The target was a COQ10 START domain-containing protein from Verrucomicrobiales, possibly only one domain of it, with this sequence: MKVHSLSQEQKIPVPIDQAWEFFSSPRNLEAMTPPKMGFRIVSLPSEILYEGEIIEYSVKVLPGVWIPWVSEIKALRMGESFVDDQISGPFKFWHHRHSFEETTGGTVVKDLIHYSVGFSFFGEIARVLVVKNQLAKMFEHRRLVLNEKFGKLT

The binder was a minibinder of 63 residues, and its starting sequence was: MMTREQAEEWLDWLEFNNLHDSEDLADQLAEALDEGNRDEALAVARKFLDLKEEAIEAIEEDQ

This is the structural model for those sequences.
């Protein structure tokens, strides 16, 4: 099982409490996902995250093909960090750590993703390429949305 | 048989994922794979490009 990783950072000009409140909302994370990717919340038990919370999504893996993605909230440190851990979904393994760090003039929003792909319609190699490109598109879209909403930190 | 709507969705998906240009796609797959996987990478690229061509044909036939 080959584990891939992606690390991303973006500085936004808001206090860490405001960044935490925004990013700890699965509805805001859904809203920042490119519409063409297809990512919808199906079941969100609580608007405020708690350790062990199960969140259900529906995700588009191919045009016209939507599958369930079940996530558990783990390693929750209120106001600091949390992990979205896949229980069942399109990956063999998916672990996404969200964390926040104060910096001069704002907050550094950090994402650390570890994942392993499984079987796919086009084969494993093609799946790795698709996922890498989709993650790049997702973070570019998120970068633009955050710049528009909060401004850039210069 | 692919409908026009389905064809447009597949073309959008291929473009969104950078899987629509044959030269770029081959380079991406070659960089992601060991040297021993070149034939496999080319086969994958062929599958995406065949899908693109099928979608284009469906749109043209719908005119």
């Amino acid at each position: 099982m080959k584990v891939h990783s992606l690390s991303q950072e973006q500085k936004i000009p808001v206090p860490i409490d405001q960044a935490w409140e925004f990013f700890s909302s699965p509805r805001n994370l859904e809203a920042m996902t490119p519409p063409k990717m297809g990512f919808r919340i199906v079941s969100l038990p609580s608007e405020i995250l708690y350790e062990g919370e199960i969140i259900e999504y529906s995700v588009k893996v191919l045009p016209g093909v939507w599958i369930p993605w079940v996530s558990e909230i783990k390693a929750l440190r209120m106001g600091e960090s949390f992990v979205d851990d896949q229980i069942s979904g399109p990956f063999k393994f998916w672990h996404h750590r969200h964390s926040f760090e104060e910096t001069t003039g704002g907050t550094v929003v950090k994402d650390l993703i570890h994942y392993s792909v499984g079987f796919s319609f086009f084969g494993e190699i093609a799946r790795v390429l698709v996922v890498k490109n989709q993650l790049a598109k997702m973070f570019e879209h998120r970068r633009l949305v955050l710049n528009e909403k909060f401004g850039k930190l210069t | 048989m692919m409908t026009r709507e389905q064809a447009e969705e597949w073309l959008d998906w291929l473009e969104f994922n950078n899987l629509h240009d044959s030269e770029d796609l081959a380079d991406q797959l070659a960089e992601a794979l060991d040297e021993g996987n070149r034939d496999e990478a080319l086969a994958v690229a062929r599958k995406f490009l065949d899908l693109k061509e099928e979608a284009i044909e469906a749109i043209e036939e719908d005119q």

The site on the target combined greasy and basic surface. One long helix supplied I125, A126, V128, L129 and V130 alongside K132, N133, Q134 and K137. K36 and M37 came from another helix, V61 and L62 from a strand, and K2, P34, P63, F122 and G123 from loops. The binder met this surface with three helices. On helix 1, W10 and W13 lay against L62 and P63, F16 sat among P34, K36, M37 and K137, and N17 hydrogen-bonded to N133 and Q134. Helix 2 approached L129, and helix 3 approached I125, A126 and F122.

The structures were modelled, and each effect was inferred by comparing how a prediction model scored the interfaces; nothing was measured. Each trial was compared with the reference, the best design up to that point, which at first was the starting design.

Trial 1: E9L + N17T

Both replacements were on helix 1 of the binder. E9 made only marginal contact with the target's P63 and G64. N17 hydrogen-bonded to N133 through its backbone and also bonded to Q134. With E9L + N17T, the predicted affinity of the binder for the target fell sharply, and the starting design remained the reference. The model found no reliable placement for the variant, so its new contacts could not be read. Threonine lacks asparagine's amide group, which may have cost the polar contact with Q134, but the pair was not separated.

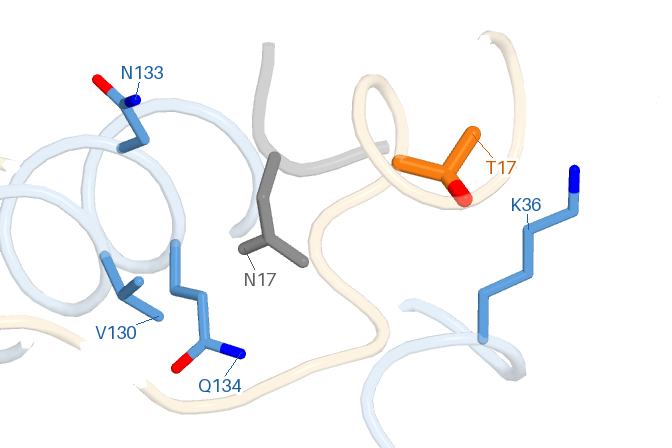
N17T, with the variant laid onto the earlier design's pose, near the target's K36, V130, N133 and Q134; the old side chain is gray, the new one orange and the target's residues blue. In every panel, a dashed line is a polar contact in that particular model; the description keeps to bonds found in a majority of the models.

Trial 2: A32L

A32 was on helix 2 of the binder and had no lasting contact with the target. The binding outlook for A32L was likely positive, and plainly so; L32 was carried forward in the new reference. The new side chain rested against the target's V128 and L129. The likely reason is size: leucine offers much more nonpolar surface than alanine, and here it faced nonpolar neighbors.

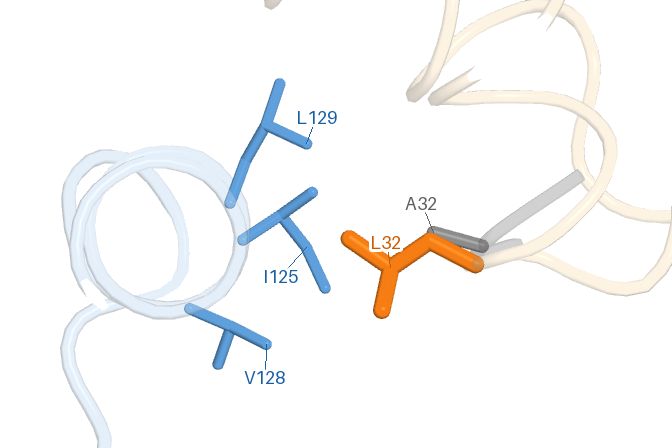
A32L near the target's I125, V128 and L129.

Trial 3: Q28W

Q28, also on helix 2, lay against the target's L129 and hydrogen-bonded to N133. Q28W likely made the binder much looser than the reference, which was kept. W28 touched A126 and L129 but no longer bonded to N133. Elsewhere, F16 gained contact with Q134, N18 bonded to K137 and L32 reached I125, while L29 lost L129 and L33 lost I125. Tryptophan's bulk may have disturbed the neighboring leucines, at the cost of a polar contact as well.

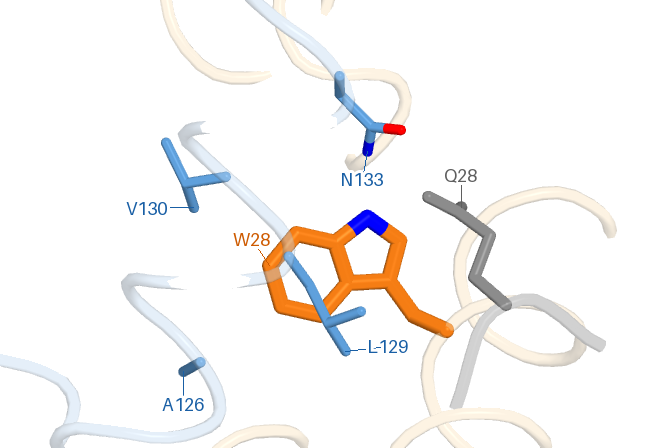
Q28W near the target's A126, L129, V130 and N133.

Trial 4: V44I + F48Y

Both positions were on helix 3 of the binder. V44 lay against the target's I125 and A126, and F48 against A126 and V130. With the reference as the baseline, V44I + F48Y was predicted to lower affinity for the target, and neither replacement was kept. I44 held the same contacts as valine had. Y48 touched F122 and A126 but not V130, and N17 gained contact with Q134. Tyrosine's added hydroxyl may have suited this greasy area poorly, though the trial alone could not assign the loss.

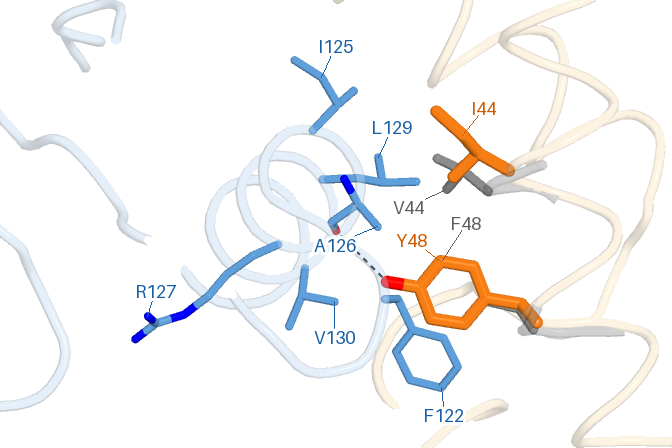
V44I and F48Y near the target's F122, I125, A126, R127, L129 and V130.

Trial 5: F16Q

F16, near the end of helix 1, lay against the target's P34, K36, M37 and K137, and its backbone hydrogen-bonded to K137. With F16Q, the predicted affinity of the binder for the target dropped heavily, and F16 stayed in the reference. Q16 touched only K36, and the backbone bond was gone. Glutamine is smaller and polar, so it probably could not replace the broad nonpolar contact of the phenylalanine ring.

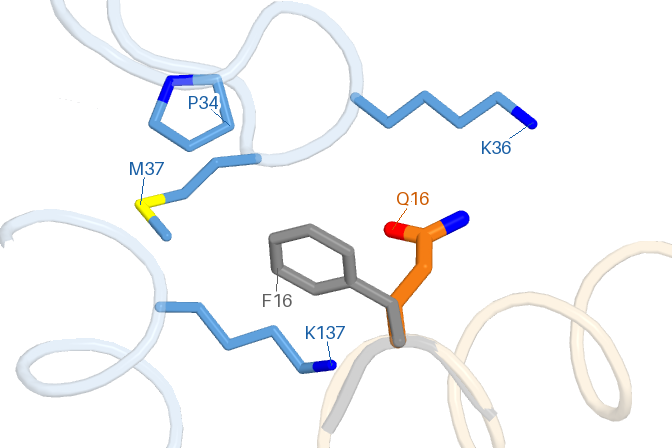
F16Q near the target's P34, K36, M37 and K137.

Trial 6: L19P + L33V

Both residues were in loops of the binder. L19 lay against the target's L129, and L33 against I125. The binding outlook for L19P + L33V was likely negative, by a wide margin, and the reference was unchanged. No dependable pose emerged, so the fate of either contact was unknown. Proline restricts the backbone and may have disturbed the loop, but this trial did not separate its effect from that of valine.

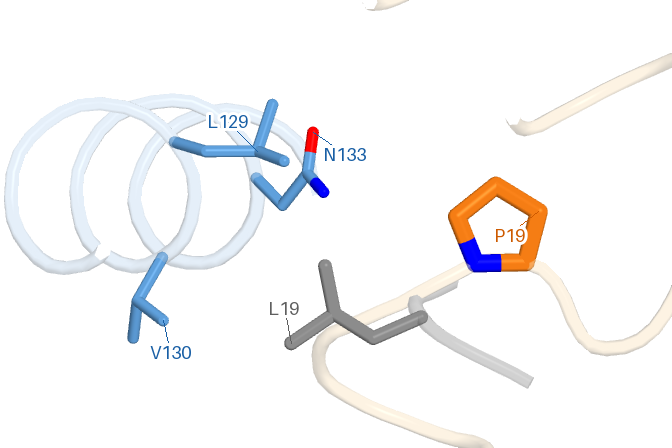
L19P, with the variant laid onto the earlier design's pose, near the target's L129, V130 and N133.

Trial 7: N18D + V44I

N18, in the loop after helix 1, only grazed the target's N133 and K137. V44, on helix 3, lay against I125 and A126. N18D + V44I likely made the binder neither tighter nor looser than the reference, which kept N18 and V44. D18 formed a salt bridge with K137, as its negative charge allowed, and I44 kept valine's contacts. The new salt bridge brought no visible net gain. The neutral result also made V44I a less likely source of the loss in trial 4, shifting suspicion toward F48Y without proving it.

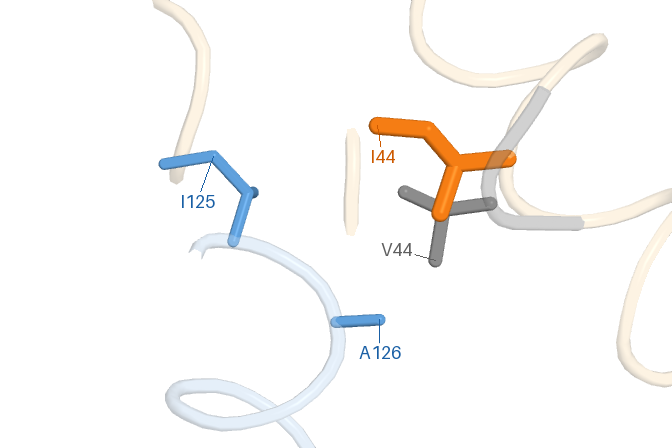
V44I near the target's I125 and A126.

Trial 8: L32I

L32, the leucine carried forward on helix 2, lay against the target's V128 and L129. With the reference as the baseline, L32I was predicted to keep affinity for the target about level, and leucine was retained. I32 touched the same residues, and the neighboring E31 formed a salt bridge with K132. The two side chains are equally greasy and similar in size, which probably explains why they were interchangeable here.

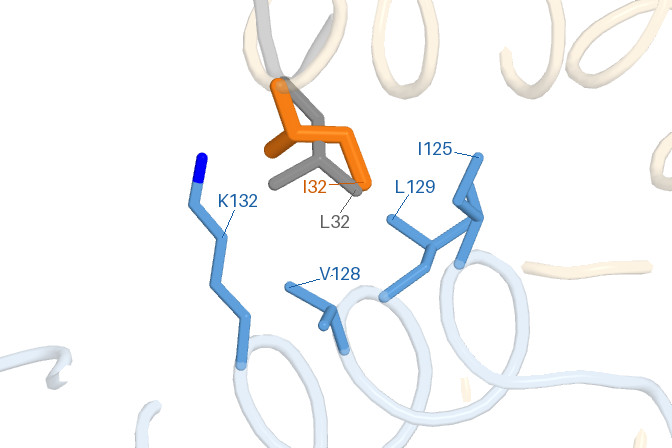
L32I near the target's I125, V128, L129 and K132.

Trial 9: F16I + L29K

F16 on helix 1 contacted the target's P34, K36, M37 and K137, with a backbone hydrogen bond to K137. L29 on helix 2 lay against L129. With F16I + L29K, the predicted affinity of the binder for the target fell, and neither replacement was kept. I16 touched only M37, and K29 had no lasting contact. D12 gained a salt bridge with K36, E35 gained one with K2, and N17 touched Q134, while L33 lost I125. The new charge pairs apparently did not make up for the lost nonpolar contact, though the two replacements could not be judged separately.

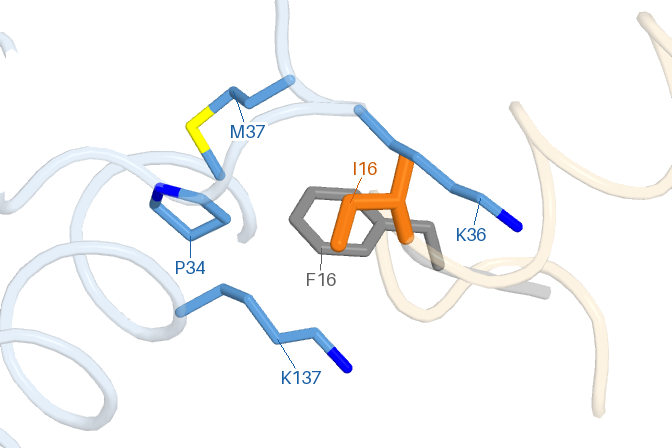
F16I near the target's P34, K36, M37 and K137.

Trial 10: E40R

E40, on helix 3 of the binder, lay against the target's I125. The binding outlook for E40R was likely neutral, and E40 was retained. R40 also lay against I125. Although the charge was reversed, both side chains have a nonpolar stretch that could cover isoleucine, which may be why little changed.

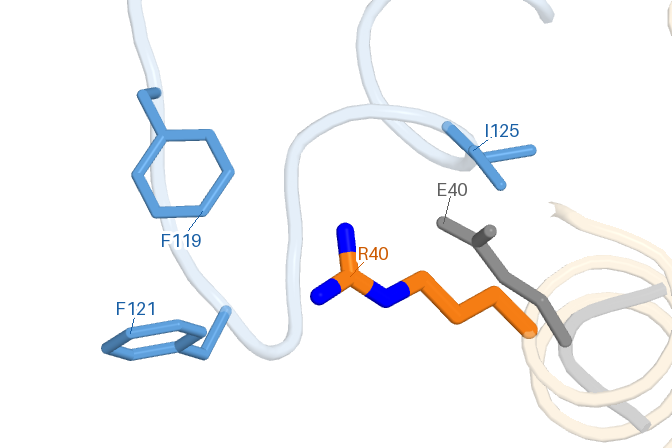
E40R near the target's F119, F121 and I125.

Trial 11: L33D

L33, in the loop after helix 2, lay against the target's I125. L33D likely made the binder neither tighter nor looser than the reference, and L33 stayed. D33 had no steady contact with the target. Losing a greasy contact without a predicted penalty suggests that L33 contributed little to binding.

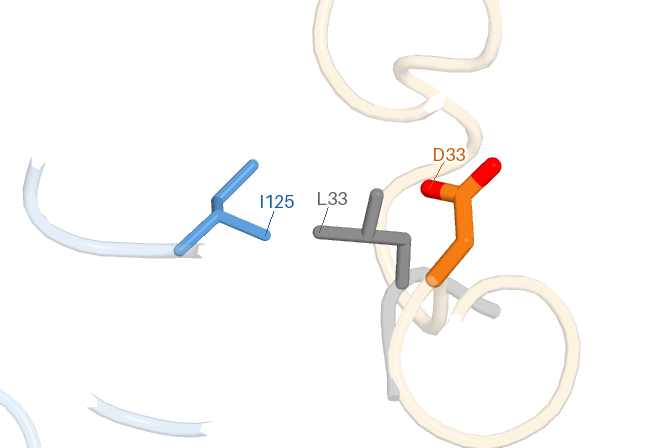
L33D near the target's I125.

Trial 12: W13Q + E31D

W13, on helix 1, lay against the target's L62, P63 and V130. E31, on helix 2, made only slight contact with K132. With the reference as the baseline, W13Q + E31D was predicted to lower affinity for the target severely, and both original residues were kept. The model gave no trustworthy pose, so no new contacts could be described. Exchanging a large aromatic side chain for a smaller polar one is the likelier source of harm, but E31D was never tested apart from it.

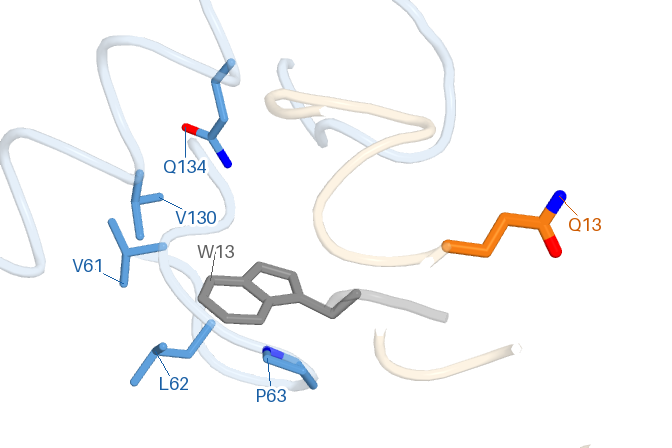
W13Q, with the variant laid onto the earlier design's pose, near the target's V61, L62, P63, V130 and Q134.

Trial 13: L19I

L19, in the loop after helix 1, lay against the target's L129. With L19I, the predicted affinity of the binder for the target fell steeply, and L19 was retained. I19 lost L129 and merely brushed V130, while F16 gained contact with Q134 and N18 bonded to K137. Isoleucine is as greasy as leucine but branches differently, so shape probably mattered here more than greasiness.

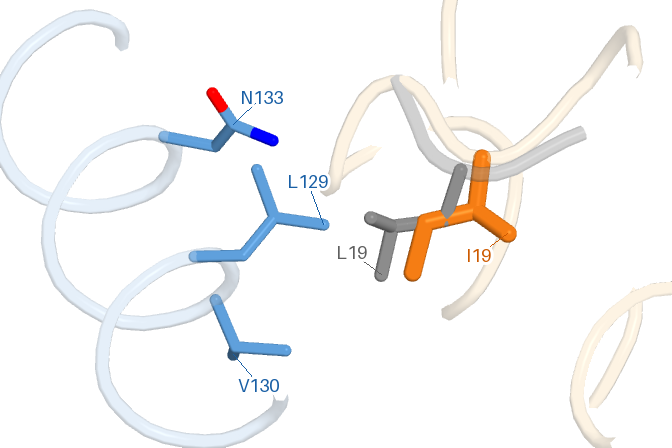
L19I near the target's L129, V130 and N133.

Trial 14: F16M

F16 again began in contact with the target's P34, K36, M37 and K137, with its backbone bonded to K137. The binding outlook for F16M was likely negative, though less severely than for F16Q, and phenylalanine stayed. M16 kept K36, M37 and the backbone bond but lost its contact with P34 and its side-chain contact with K137. Methionine is nonpolar but has no ring, which may be why it only partly filled the role.

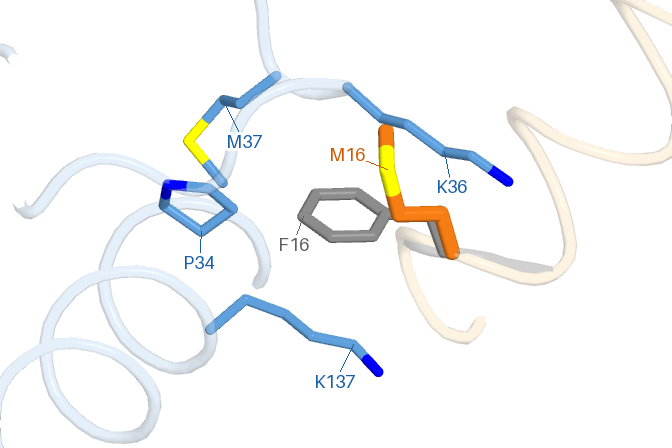
F16M near the target's P34, K36, M37 and K137.

Trial 15: A45Y + K47F

Both residues were on helix 3 of the binder. A45 had no steady contact with the target, and K47 hydrogen-bonded to the backbone of F122. A45Y + K47F likely made the binder plainly tighter than the reference, and both replacements were carried forward alongside L32. Y45 still had no steady contact, while F47 lay against F122. N37 gained I125, and E40 bonded to the backbone of E124 and I125; F16 lost its backbone bond to K137, and L33 lost I125. An aromatic ring facing F122 is a plausible source of the gain, but the trial did not separate F47 from Y45.

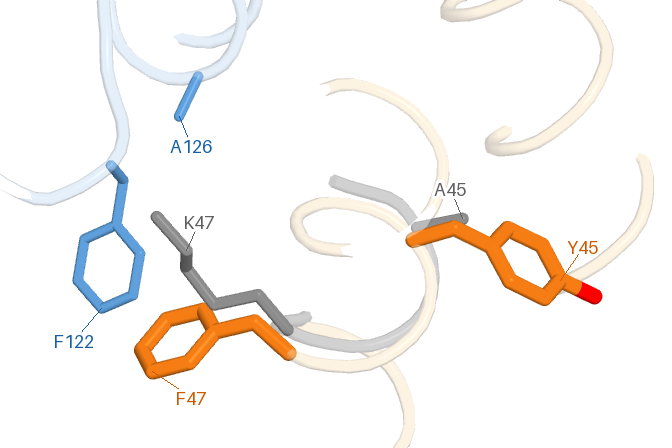
A45Y and K47F near the target's F122 and A126.

Trial 16: Q28Y

Q28, on helix 2, still lay against the target's L129 and hydrogen-bonded to N133. With the reference as the baseline, Q28Y was predicted to lower affinity for the target by a large margin, and glutamine was kept. Y28 bonded to the backbone of A126 and touched A126, L129 and V130, but lost N133. L19 and L29 both lost L129. F16 lost K36 while gaining Q134 and a backbone bond to K137, and N18 bonded to K137. As with Q28W, a bulky ring probably gained contacts of its own at its neighbors' expense.

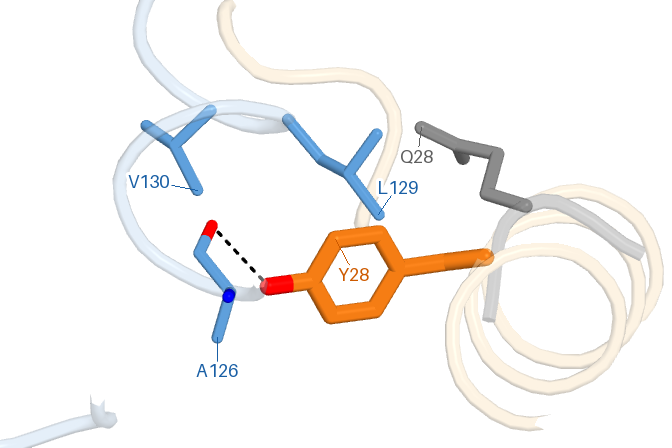
Q28Y, with the old binder laid onto the new pose, near the target's A126, L129 and V130.

Trial 17: N37D + L49A

N37, in the loop before helix 3, lay against the target's I125. L49, on helix 3, had no steady contact with the target. With N37D + L49A, the predicted affinity of the binder for the target fell, and the reference was unchanged. D37 only skimmed I125, and A49 remained without contact. A charged side chain may suit isoleucine less well, but the share owed to L49A was unknown.

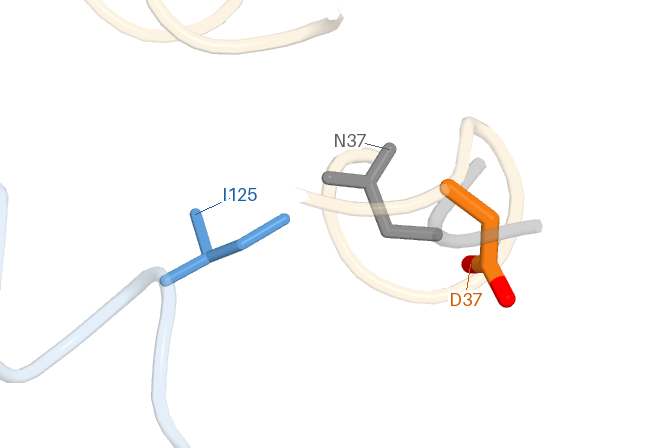
N37D near the target's I125.

Trial 18: E9L + F48L

E9, on helix 1, brushed the target's P63, and F48, on helix 3, brushed V130. The binding outlook for E9L + F48L was likely strongly negative, and both original residues were kept. L9 still brushed P63, and L48 made slight contact with L129 instead of V130. Such small shifts did not explain so large a loss, and the trial could not assign it to either replacement.

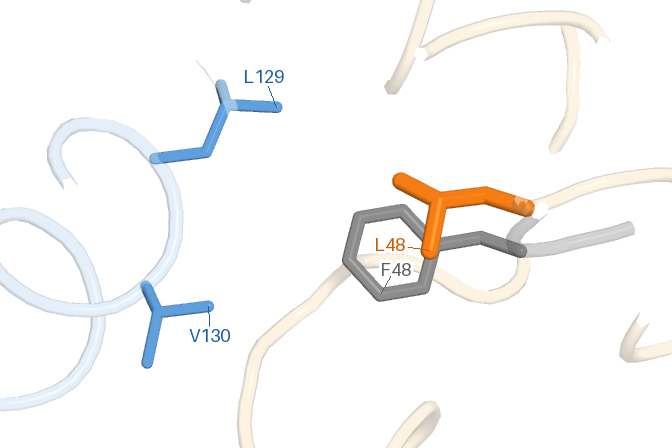
F48L near the target's L129 and V130.

Trial 19: H20D + L51I

H20, in the loop after helix 1, and L51, on helix 3, had no steady contact with the target. H20D + L51I likely made the binder neither tighter nor looser than the reference, which was retained. D20 and I51 also made no steady contact. E9 gained P63 and a hydrogen bond to the backbone of G64, while W10 lost L62. Both replacements lay away from the interface, which fits the small net effect.

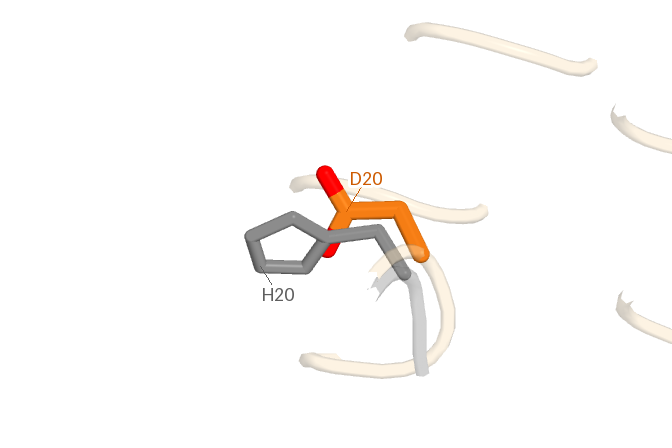
H20D, with no target residue close enough to be drawn.

The final design

The best design overall was the one from trial 15, which combined A32L, A45Y and K47F. It was predicted to bind far better than the starting design, and its modelled interface was confident. Its sequence was: MMTREQAEEWLDWLEFNNLHDSEDLADQLAELLDEGNRDEALAVYRFFLDLKEEAIEAIEEDQ

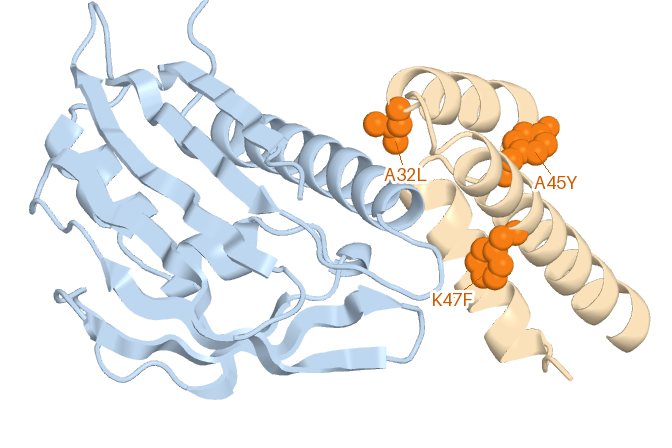
The whole final complex, with the target in pale blue, the binder in pale orange and the side chains that differ from the start as orange spheres.

What this target wanted from a binder

The predictions favored a mostly greasy interface with a few well-placed polar contacts. Position 16 needed phenylalanine's ring against the target's P34, K36, M37 and K137: glutamine and methionine each lost ground alone, as did isoleucine alongside L29K. Position 19 favored leucine against L129; isoleucine was much worse, and proline failed in a pair. Position 32 wanted a sizeable greasy side chain near V128 and L129, and leucine and isoleucine served about equally well.

Position 28 favored glutamine, which touched L129 and bonded to N133; both bulky aromatics tested there were much worse. On helix 3, phenylalanine at position 47, facing F122, was favored together with tyrosine at 45, though their shares were unknown. Tryptophan at 13 and phenylalanine at 48 were also best left alone, on weaker evidence, since their replacements were tested only in pairs. The same caution applied to E9 and N17.

Other positions were more forgiving. L33D and E40R changed little, although E40R was tried before E40 gained its bonds to the target's backbone. Added salt bridges to the target's lysines did not by themselves ensure a gain. The predictions therefore favored keeping the greasy contacts and the polar contact with N133 before adding charge, and avoiding bulk that displaced neighboring leucines.